# Side-chain changes in an antibody Fv against a WXG100 family protein

A phenylalanine, set among methionines, alanines and acidic residues, marks the helical site considered here. The target is a WXG100 family type VII secretion target from Chloroflexota, possibly one domain of a larger protein, and the binder is an antibody Fv.

Target sequence: MNDDITVMDLNATEDASMMLANVFDEIQKQMAMVQMALQFIEENGRGKWLDAVRDDVDMLQLQLTESAALTADISDYLFDMVNTFRGDSEYVDGDDLEDYE

Starting design: VH: DVQLQESGPSLVKPSQTLSLTCSVTGDRISRIRSSWIRKFPGNRLEYMGYVRFDGATNYNPSLKSRISITRDTSKNQYYLDLNSVTTEDTATYYCANGRDIYWGQGTLVTVSA VL: DIVLTQSPATLSVTPGNSVSLSCRASQSVWGFLHWYQQKSHESPRLLIKFASKLLSGIPSRFSGSGSGTDFTLSINSVETEDFGMYFCQQELNGPFTFGGGTKLEIK

Co-folded model of the target and the binder:
């Protein structure tokens, strides 16, 4: 029999997945705030400086969108791992780790 | 394997409360967010709202104080309550989980006198 | 509310040909645009998230592009199982909204 045992604290891993879901929500909220700020500036200003601001905001949104997408992917991956390990008899639940010390 | 199943009445009278249950197997209800979406006759989809793993909610403002989405983690279920329904609330109601990757089969609810 | 306008409303295609479906937002949703398929008597199925990220298990003939207000779902060499409704959905700002859909049907 293979002695490789995957050790995962399922409750801790699920908590980490949920924390990353919260990070995703915070990124989304901050992006909405940036959109509102840009709209306010565009309604109250004009000139070449506004074009430069818009270009910088466009770059910012690209970075935040990718960060949000990656955060969601990591959160979902951790959740899927927890779900898989709860159905797999080859792992040790984190609540059981003390039995091996 | 995540499976979702909607349950509740298929017929509701106007002015009553529509109450639906989403039962989740193969996943814990406390995951990320748990959503309700409905499809009206004529293929129009409306995102009604969601409840998060921590109990926080996000509701479509068009539903204002009529909507409540709650969860019971001990039963691995979450719920939709829609108050003061009218015939315009007739729709197929879907529950969804995993950032709307996993969907129930949908349940048709008709609001009629 | 952010309005998503999908065009065309109906697209008739012979299997084997390629198509593009359009989704236009009334204001920028940046990259927070998702594509769903719904076949008759089935639940919606997420195909593409964040404009261009294909979900696992979705055939590679599906692809998405765009950002801001203009988005495209492309199907290269349509197969008979691809016929049905296609919806775009934005997730940048509440309420989250769907487009009116494009019906893909056999010519």

All structures and outcomes are computed predictions, not laboratory measurements. The prefixes H: and L: mark the binder's heavy and light chains, each numbered sequentially; unprefixed residues belong to the target. Each variant is built on and compared with the baseline, the best design so far.

## 1. H:R28D and L:F50Y

For this binder, H:R28D with L:F50Y is predicted to hinder binding severely. In the baseline, H:Arg28 in CDR-H1 forms a salt bridge with Glu14, and L:Phe50 in CDR-L2 lies against Phe24 and Ala69. Aspartate might repel Glu14, and tyrosine adds a hydroxyl at a nonpolar patch, but the variant cannot be placed reliably enough to test either idea.

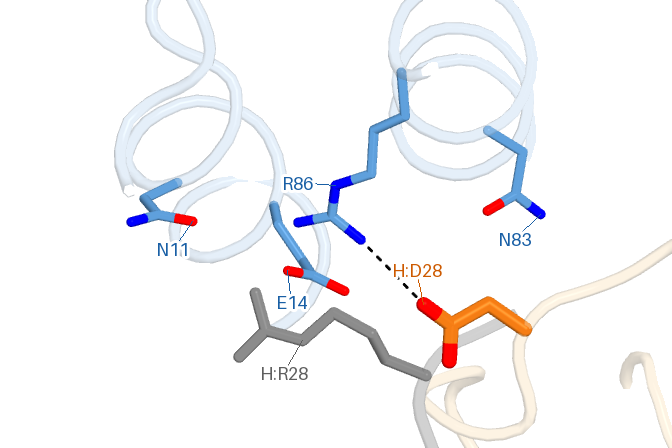
H:R28D near Glu14 and Arg86, with the old side chain gray, the new one orange and target residues blue. Each close-up shows one of several predicted models, with close polar atoms joined by dashes; the text counts only contacts that most of the models share.

## 2. H:D27T and H:R31S

With H:D27T and H:R31S, modelled binding comes out about equal to the baseline. Threonine rests on Phe79 as aspartate did. Serine gives up the salt bridge from H:Arg31 to Asp80 and only grazes Glu14, Met18 and Phe79, so that bridge appears dispensable. The starting design remains the baseline.

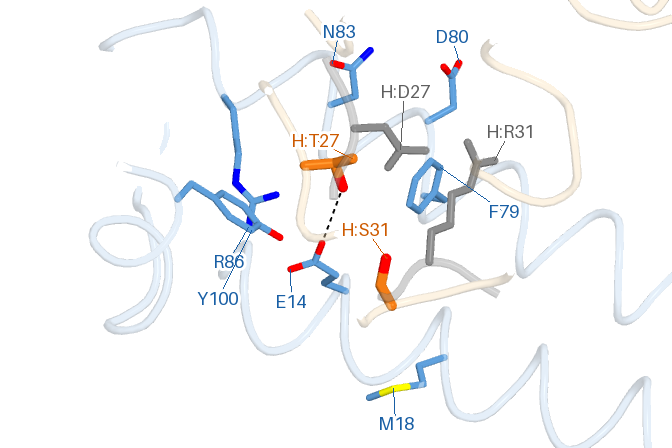
H:D27T and H:R31S beside Glu14, Met18, Phe79 and Asp80.

## 3. H:I29V and H:I32R

The computed result of H:I29V and H:I32R is tighter binding. Neither side chain at H:29 touches the target consistently. At H:32, isoleucine's contact with Ala21 gives way to an arginine that pairs with Asp76 and lies on Phe79, plausibly suiting an acid beside an aromatic ring. H:Asp27 also gains a hydrogen bond to Asn83, and H:Arg31 a salt bridge to Glu14. Both changes enter the baseline, their contributions unseparated.

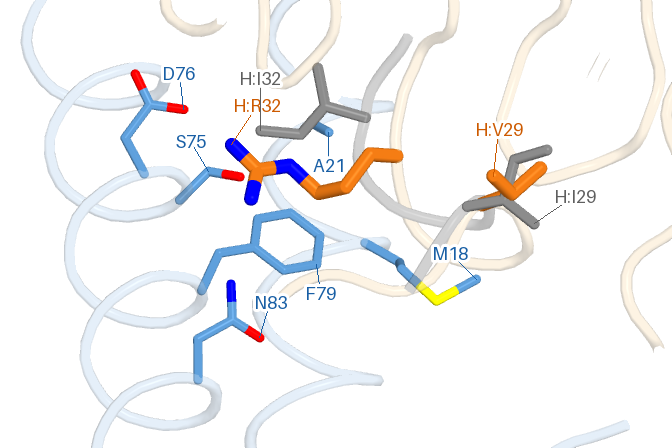
H:I29V and H:I32R with Ala21, Asp76 and Phe79.

## 4. H:R28N, H:F53M and L:L92F

Under H:R28N, H:F53M and L:L92F, predicted binding is worse. Asparagine loses the Glu14 salt bridge. In CDR-H2, methionine keeps Met18 and Ala21 but releases Asn22; in CDR-L3, phenylalanine keeps Met31 but releases Ala32 and Gln35. The losses are too widespread to assign to one change.

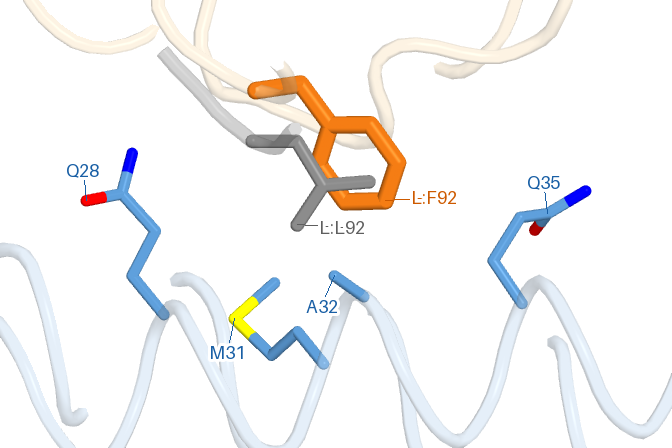
L:L92F beside Met31, Ala32 and Gln35.

## 5. H:R31H and L:F32W

The variant carrying H:R31H and L:F32W is predicted to bind more strongly than the baseline. Histidine preserves packing on Glu14, Met18 and Phe79, exchanging salt bridges to Glu14 and Asp15 for a hydrogen bond to Glu14. In CDR-L1, tryptophan retains Phe24, Gln28, Met31 and Thr65, reaches Ala68 and hydrogen-bonds to Thr65. Its larger ring and NH group seem suited to a mostly nonpolar patch containing a threonine. Both changes are carried forward.

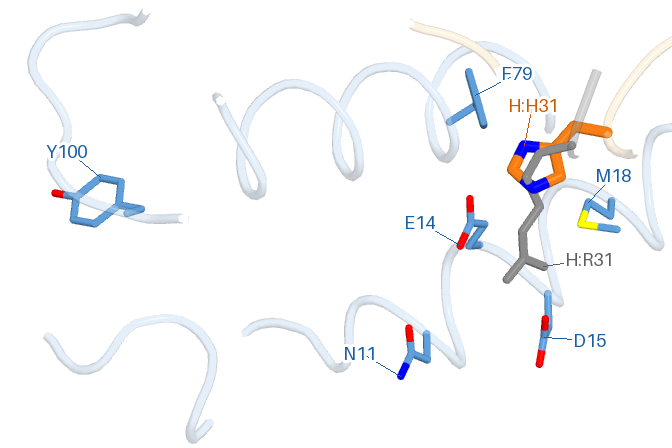
H:R31H among Glu14, Asp15, Met18 and Phe79.

## 6. H:H31M, L:G31N and L:L92S

Introducing H:H31M, L:G31N and L:L92S decreases predicted affinity. Methionine packs where histidine did but loses the hydrogen bond to Glu14, while L:31 stays marginal to the interface. Serine at L:92 abandons both Met31 and a backbone hydrogen bond to Gln28, and L:Trp30 slips from Val34 and Val57. Thinner nonpolar packing is a plausible contributor.

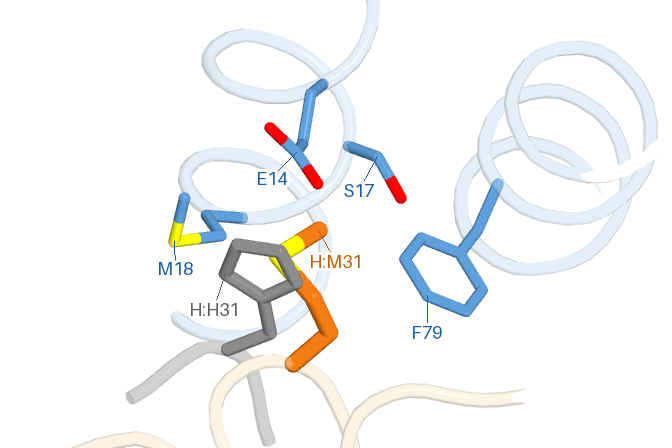
H:H31M against Glu14, Met18 and Phe79.

## 7. L:K49Q and L:F50S

Together, L:K49Q and L:F50S are expected to hinder binding greatly. The framework lysine's salt bridge to Asp73 disappears, although L:Lys53 takes up that acid. Serine cannot replace the ring's coverage of Phe24, Thr65 and Ala69, and H:Arg99 in CDR-H3 loses Ala72 and Asp76. The disruption thus spreads to the heavy chain, perhaps because the ring supports its neighbours.

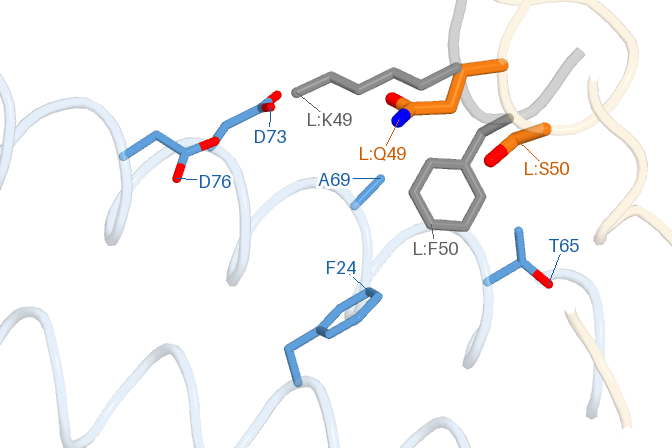
L:K49Q and L:F50S facing Phe24, Thr65, Ala69 and Asp73.

## 8. H:R28M, L:S28H and L:W32F

With H:R28M, L:S28H and L:W32F, modelled binding is weaker than for the baseline. Methionine only skims the target where arginine lay near the like-charged Arg86, and histidine loses serine's backbone hydrogen bond to Gln35. Phenylalanine touches the same residues as tryptophan but cannot hydrogen-bond to Thr65, which may account for part of the decline.

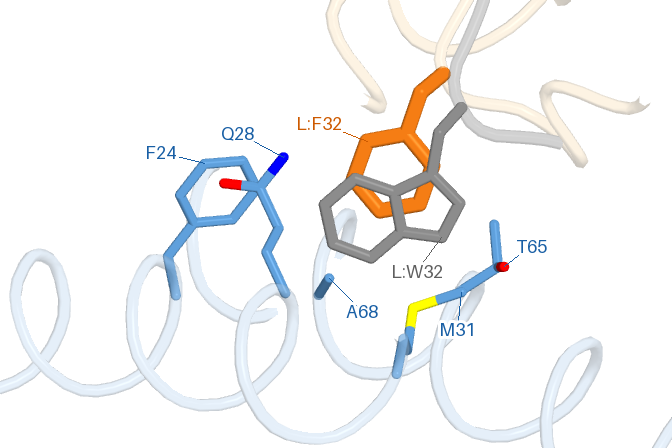
L:W32F among Phe24, Gln28, Met31, Thr65 and Ala68.

## 9. H:R52D and H:F53L

Computed binding is essentially unaltered by H:R52D and H:F53L. H:Arg52 hydrogen-bonds to Asn22 and pairs with Asp25 and Glu26, but sits near Lys29. Aspartate reverses this arrangement, pairing with Lys29 while approaching Asp25, so either charge probably meets some repulsion. Leucine adds Met18 and Ala21 to phenylalanine's Asn22 contact. Neither change is retained.

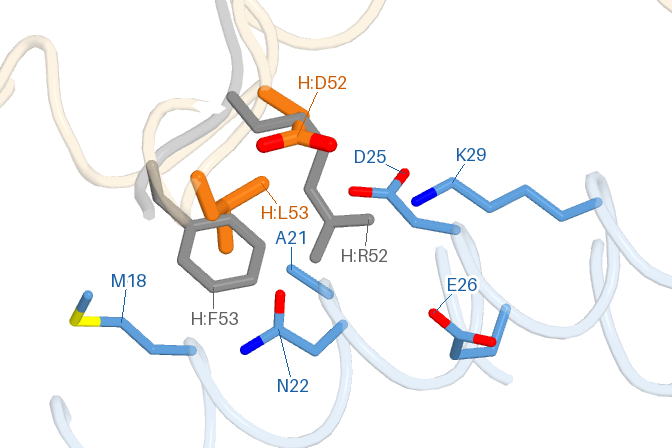
H:R52D and H:F53L with Met18, Asn22, Asp25 and Lys29.

## 10. H:R32Q and H:R52K

Under H:R32Q and H:R52K, predicted binding is about the same. Glutamine trades the Asp76 salt bridge and Phe79 packing for contact with Ala21 and hydrogen bonds to Ser75 and Asp76, suggesting that a neutral polar group can serve here. Lysine keeps the Asp25 bridge and the proximity to Lys29, losing Asn22 and Glu26. The baseline stands.

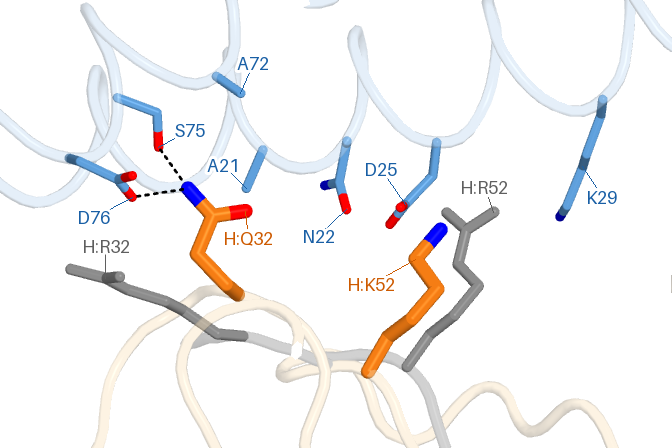
H:R32Q and H:R52K near Asp25, Lys29, Ser75 and Asp76.

## 11. H:R52H, H:I101T and L:W32T

The variant with H:R52H, H:I101T and L:W32T is predicted to be a far weaker binder. Histidine rests on Asp25 without arginine's salt bridges, and H:101 loses only a glancing contact with Asp76. Threonine at L:32 keeps Met31 alone, leaving Phe24, Gln28, Thr65 and Ala68. Because H:52 has tolerated even charge reversal, the missing ring is the likeliest cause.

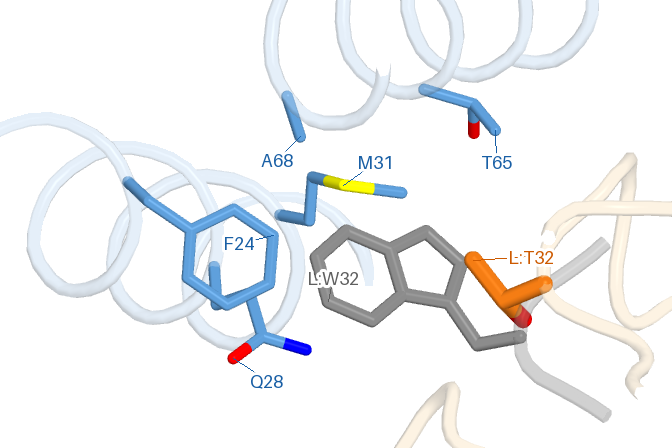
L:W32T opposite Phe24, Met31, Thr65 and Ala68.

## 12. H:R32N and L:K49L

Introducing H:R32N and L:K49L leaves predicted affinity about unchanged, and the baseline is kept. Asparagine gives up Asp76 and Phe79 and just brushes Ala21, while leucine loses Asp73. Neither salt bridge therefore seems essential. This points to L:F50S as the more damaging change in variant 7 and leaves the gain in variant 3 incompletely explained.

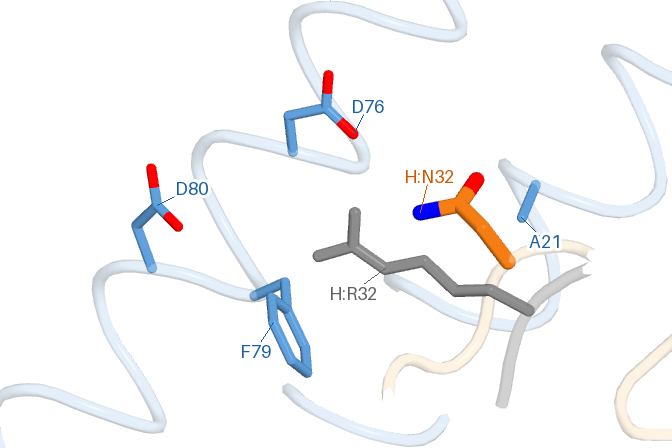
H:R32N near Ala21, Asp76 and Phe79.

## 13. L:S28N, L:E91I and L:L92F

For this binder, L:S28N, L:E91I and L:L92F are together predicted to be neutral, and none is adopted. Asparagine loses the backbone hydrogen bond to Gln35. Isoleucine keeps the L:91 bond to Gln28, which uses the backbone and needs no glutamate. Phenylalanine loses its own backbone bond to Gln28 but covers Met31 and Gln35. New contacts from H:Arg33 to Asp25 and Gln28 may offset the losses.

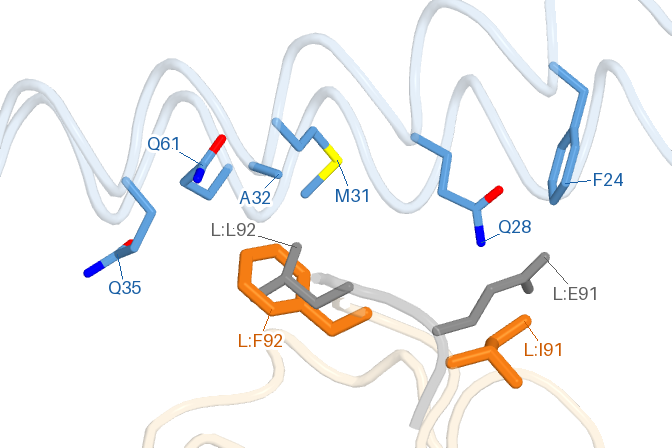
L:E91I and L:L92F beside Gln28, Met31 and Gln35.

## 14. H:R28H and L:L92M

With H:R28H and L:L92M, modelled binding roughly matches the baseline, which stays in place. Histidine makes no lasting contact, but the arginine it replaces has no Glu14 bridge in this comparison and sits near Arg86. Methionine loses the backbone bond to Gln28 while packing on Met31 and Ala32, consistent with L:92 accepting various sizeable nonpolar groups.

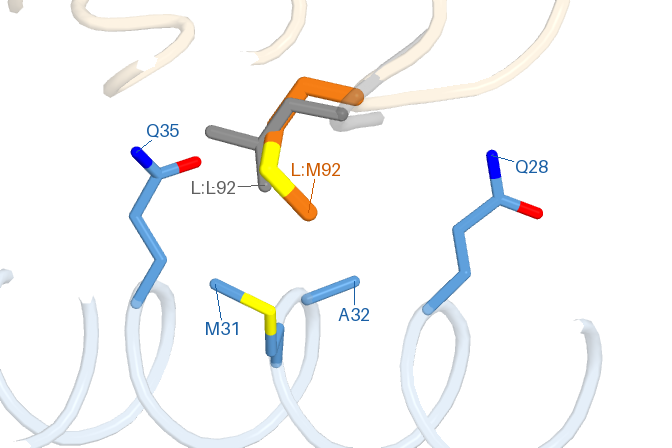
L:L92M alongside Gln28, Met31 and Ala32.

## 15. H:R52L, H:F53L and L:N93I

The computed effect of H:R52L, H:F53L and L:N93I is tighter binding. H:Leu52 rests on Asp25, giving up arginine's polar bonds but also its like-charge approach to Lys29. H:Leu53 spans Met18, Ala21 and Asn22, as it did in the neutral variant 9. Where asparagine only grazed the target, L:Ile93 packs against Ala32, Gln35 and Met36. Broader nonpolar contact and reduced repulsion may both contribute, and all three changes join the baseline.

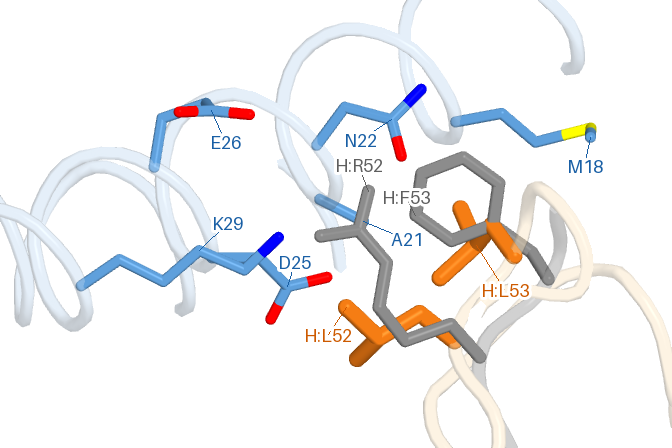
H:R52L and H:F53L along Met18, Ala21, Asn22, Asp25 and Lys29.

## 16. H:R28S and L:W32F

Under H:R28S and L:W32F, predicted binding is worse. Serine loses the Glu14 salt bridge that arginine makes in this baseline. Phenylalanine again keeps tryptophan's packing partners without the Thr65 hydrogen bond, and L:Phe50 also withdraws from Thr65. The echo of variant 8 favors tryptophan, although both variants also replace H:Arg28.

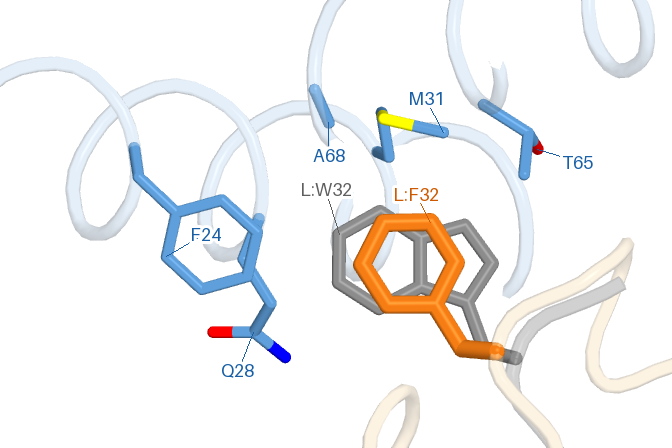
L:W32F with Phe24, Gln28, Met31, Thr65 and Ala68.

## 17. H:L52K and L:I93Y

The variant bearing H:L52K and L:I93Y is predicted to bind more weakly than the baseline. Lysine restores a salt bridge to Asp25, but neighbouring H:Leu53 loses Asn22. Tyrosine leaves Ala32 and Met36 and scarcely reaches Gln35. Since lysine was tolerated in variant 10, a poor fit of the bulky ring at L:93 is the more likely explanation.

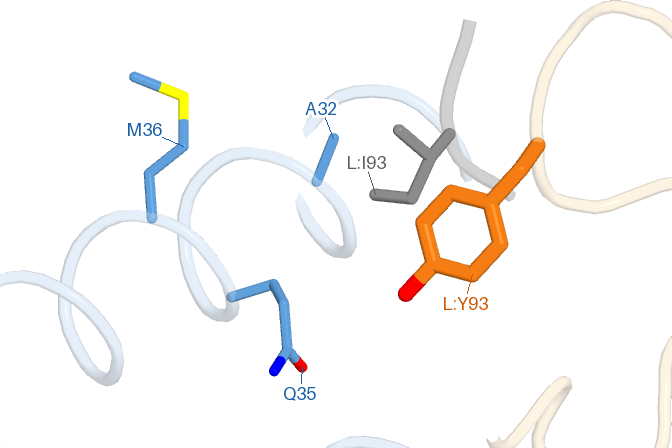
L:I93Y beside Ala32, Gln35 and Met36.

## The final design and the preferences of the site

Variant 15 is the best design overall, with a confidently modelled interface and far stronger predicted binding than the start. It carries H:I29V, H:R31H, H:I32R, H:R52L, H:F53L, L:F32W and L:N93I.

Final design: VH: DVQLQESGPSLVKPSQTLSLTCSVTGDRVSHRRSSWIRKFPGNRLEYMGYVLLDGATNYNPSLKSRISITRDTSKNQYYLDLNSVTTEDTATYYCANGRDIYWGQGTLVTVSA VL: DIVLTQSPATLSVTPGNSVSLSCRASQSVWGWLHWYQQKSHESPRLLIKFASKLLSGIPSRFSGSGSGTDFTLSINSVETEDFGMYFCQQELIGPFTFGGGTKLEIK

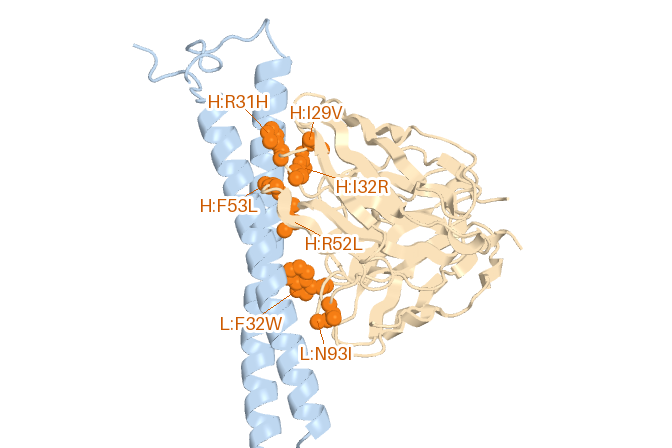
The final complex, with the target pale blue, the binder pale orange and side chains that differ from the start as orange spheres.

The predictions favor aromatic coverage around Phe24, Met31 and Thr65: tryptophan at L:32, which also supplies a hydrogen bond, and phenylalanine at L:50. L:Trp30 and H:Arg99 flank this core, although neither is varied. Nonpolar side chains are favored at L:92 over Met31 and at H:53 over Met18 and Ala21, with isoleucine at L:93 reaching Met36.

Toward the acidic residues, the best design places H:Arg28 and H:His31 at Glu14 and H:Arg32 at Asp76 and Asp80, yet several salt bridges appear replaceable. Between Asp25 and Lys29, an uncharged leucine at H:52 suffices.

Because changes are always combined, individual preferences remain inferences. With that reservation, the predictions argue against small polar residues at L:32, L:50 and L:92, against tyrosine at L:93, and against pairing aspartate at H:28 with tyrosine at L:50.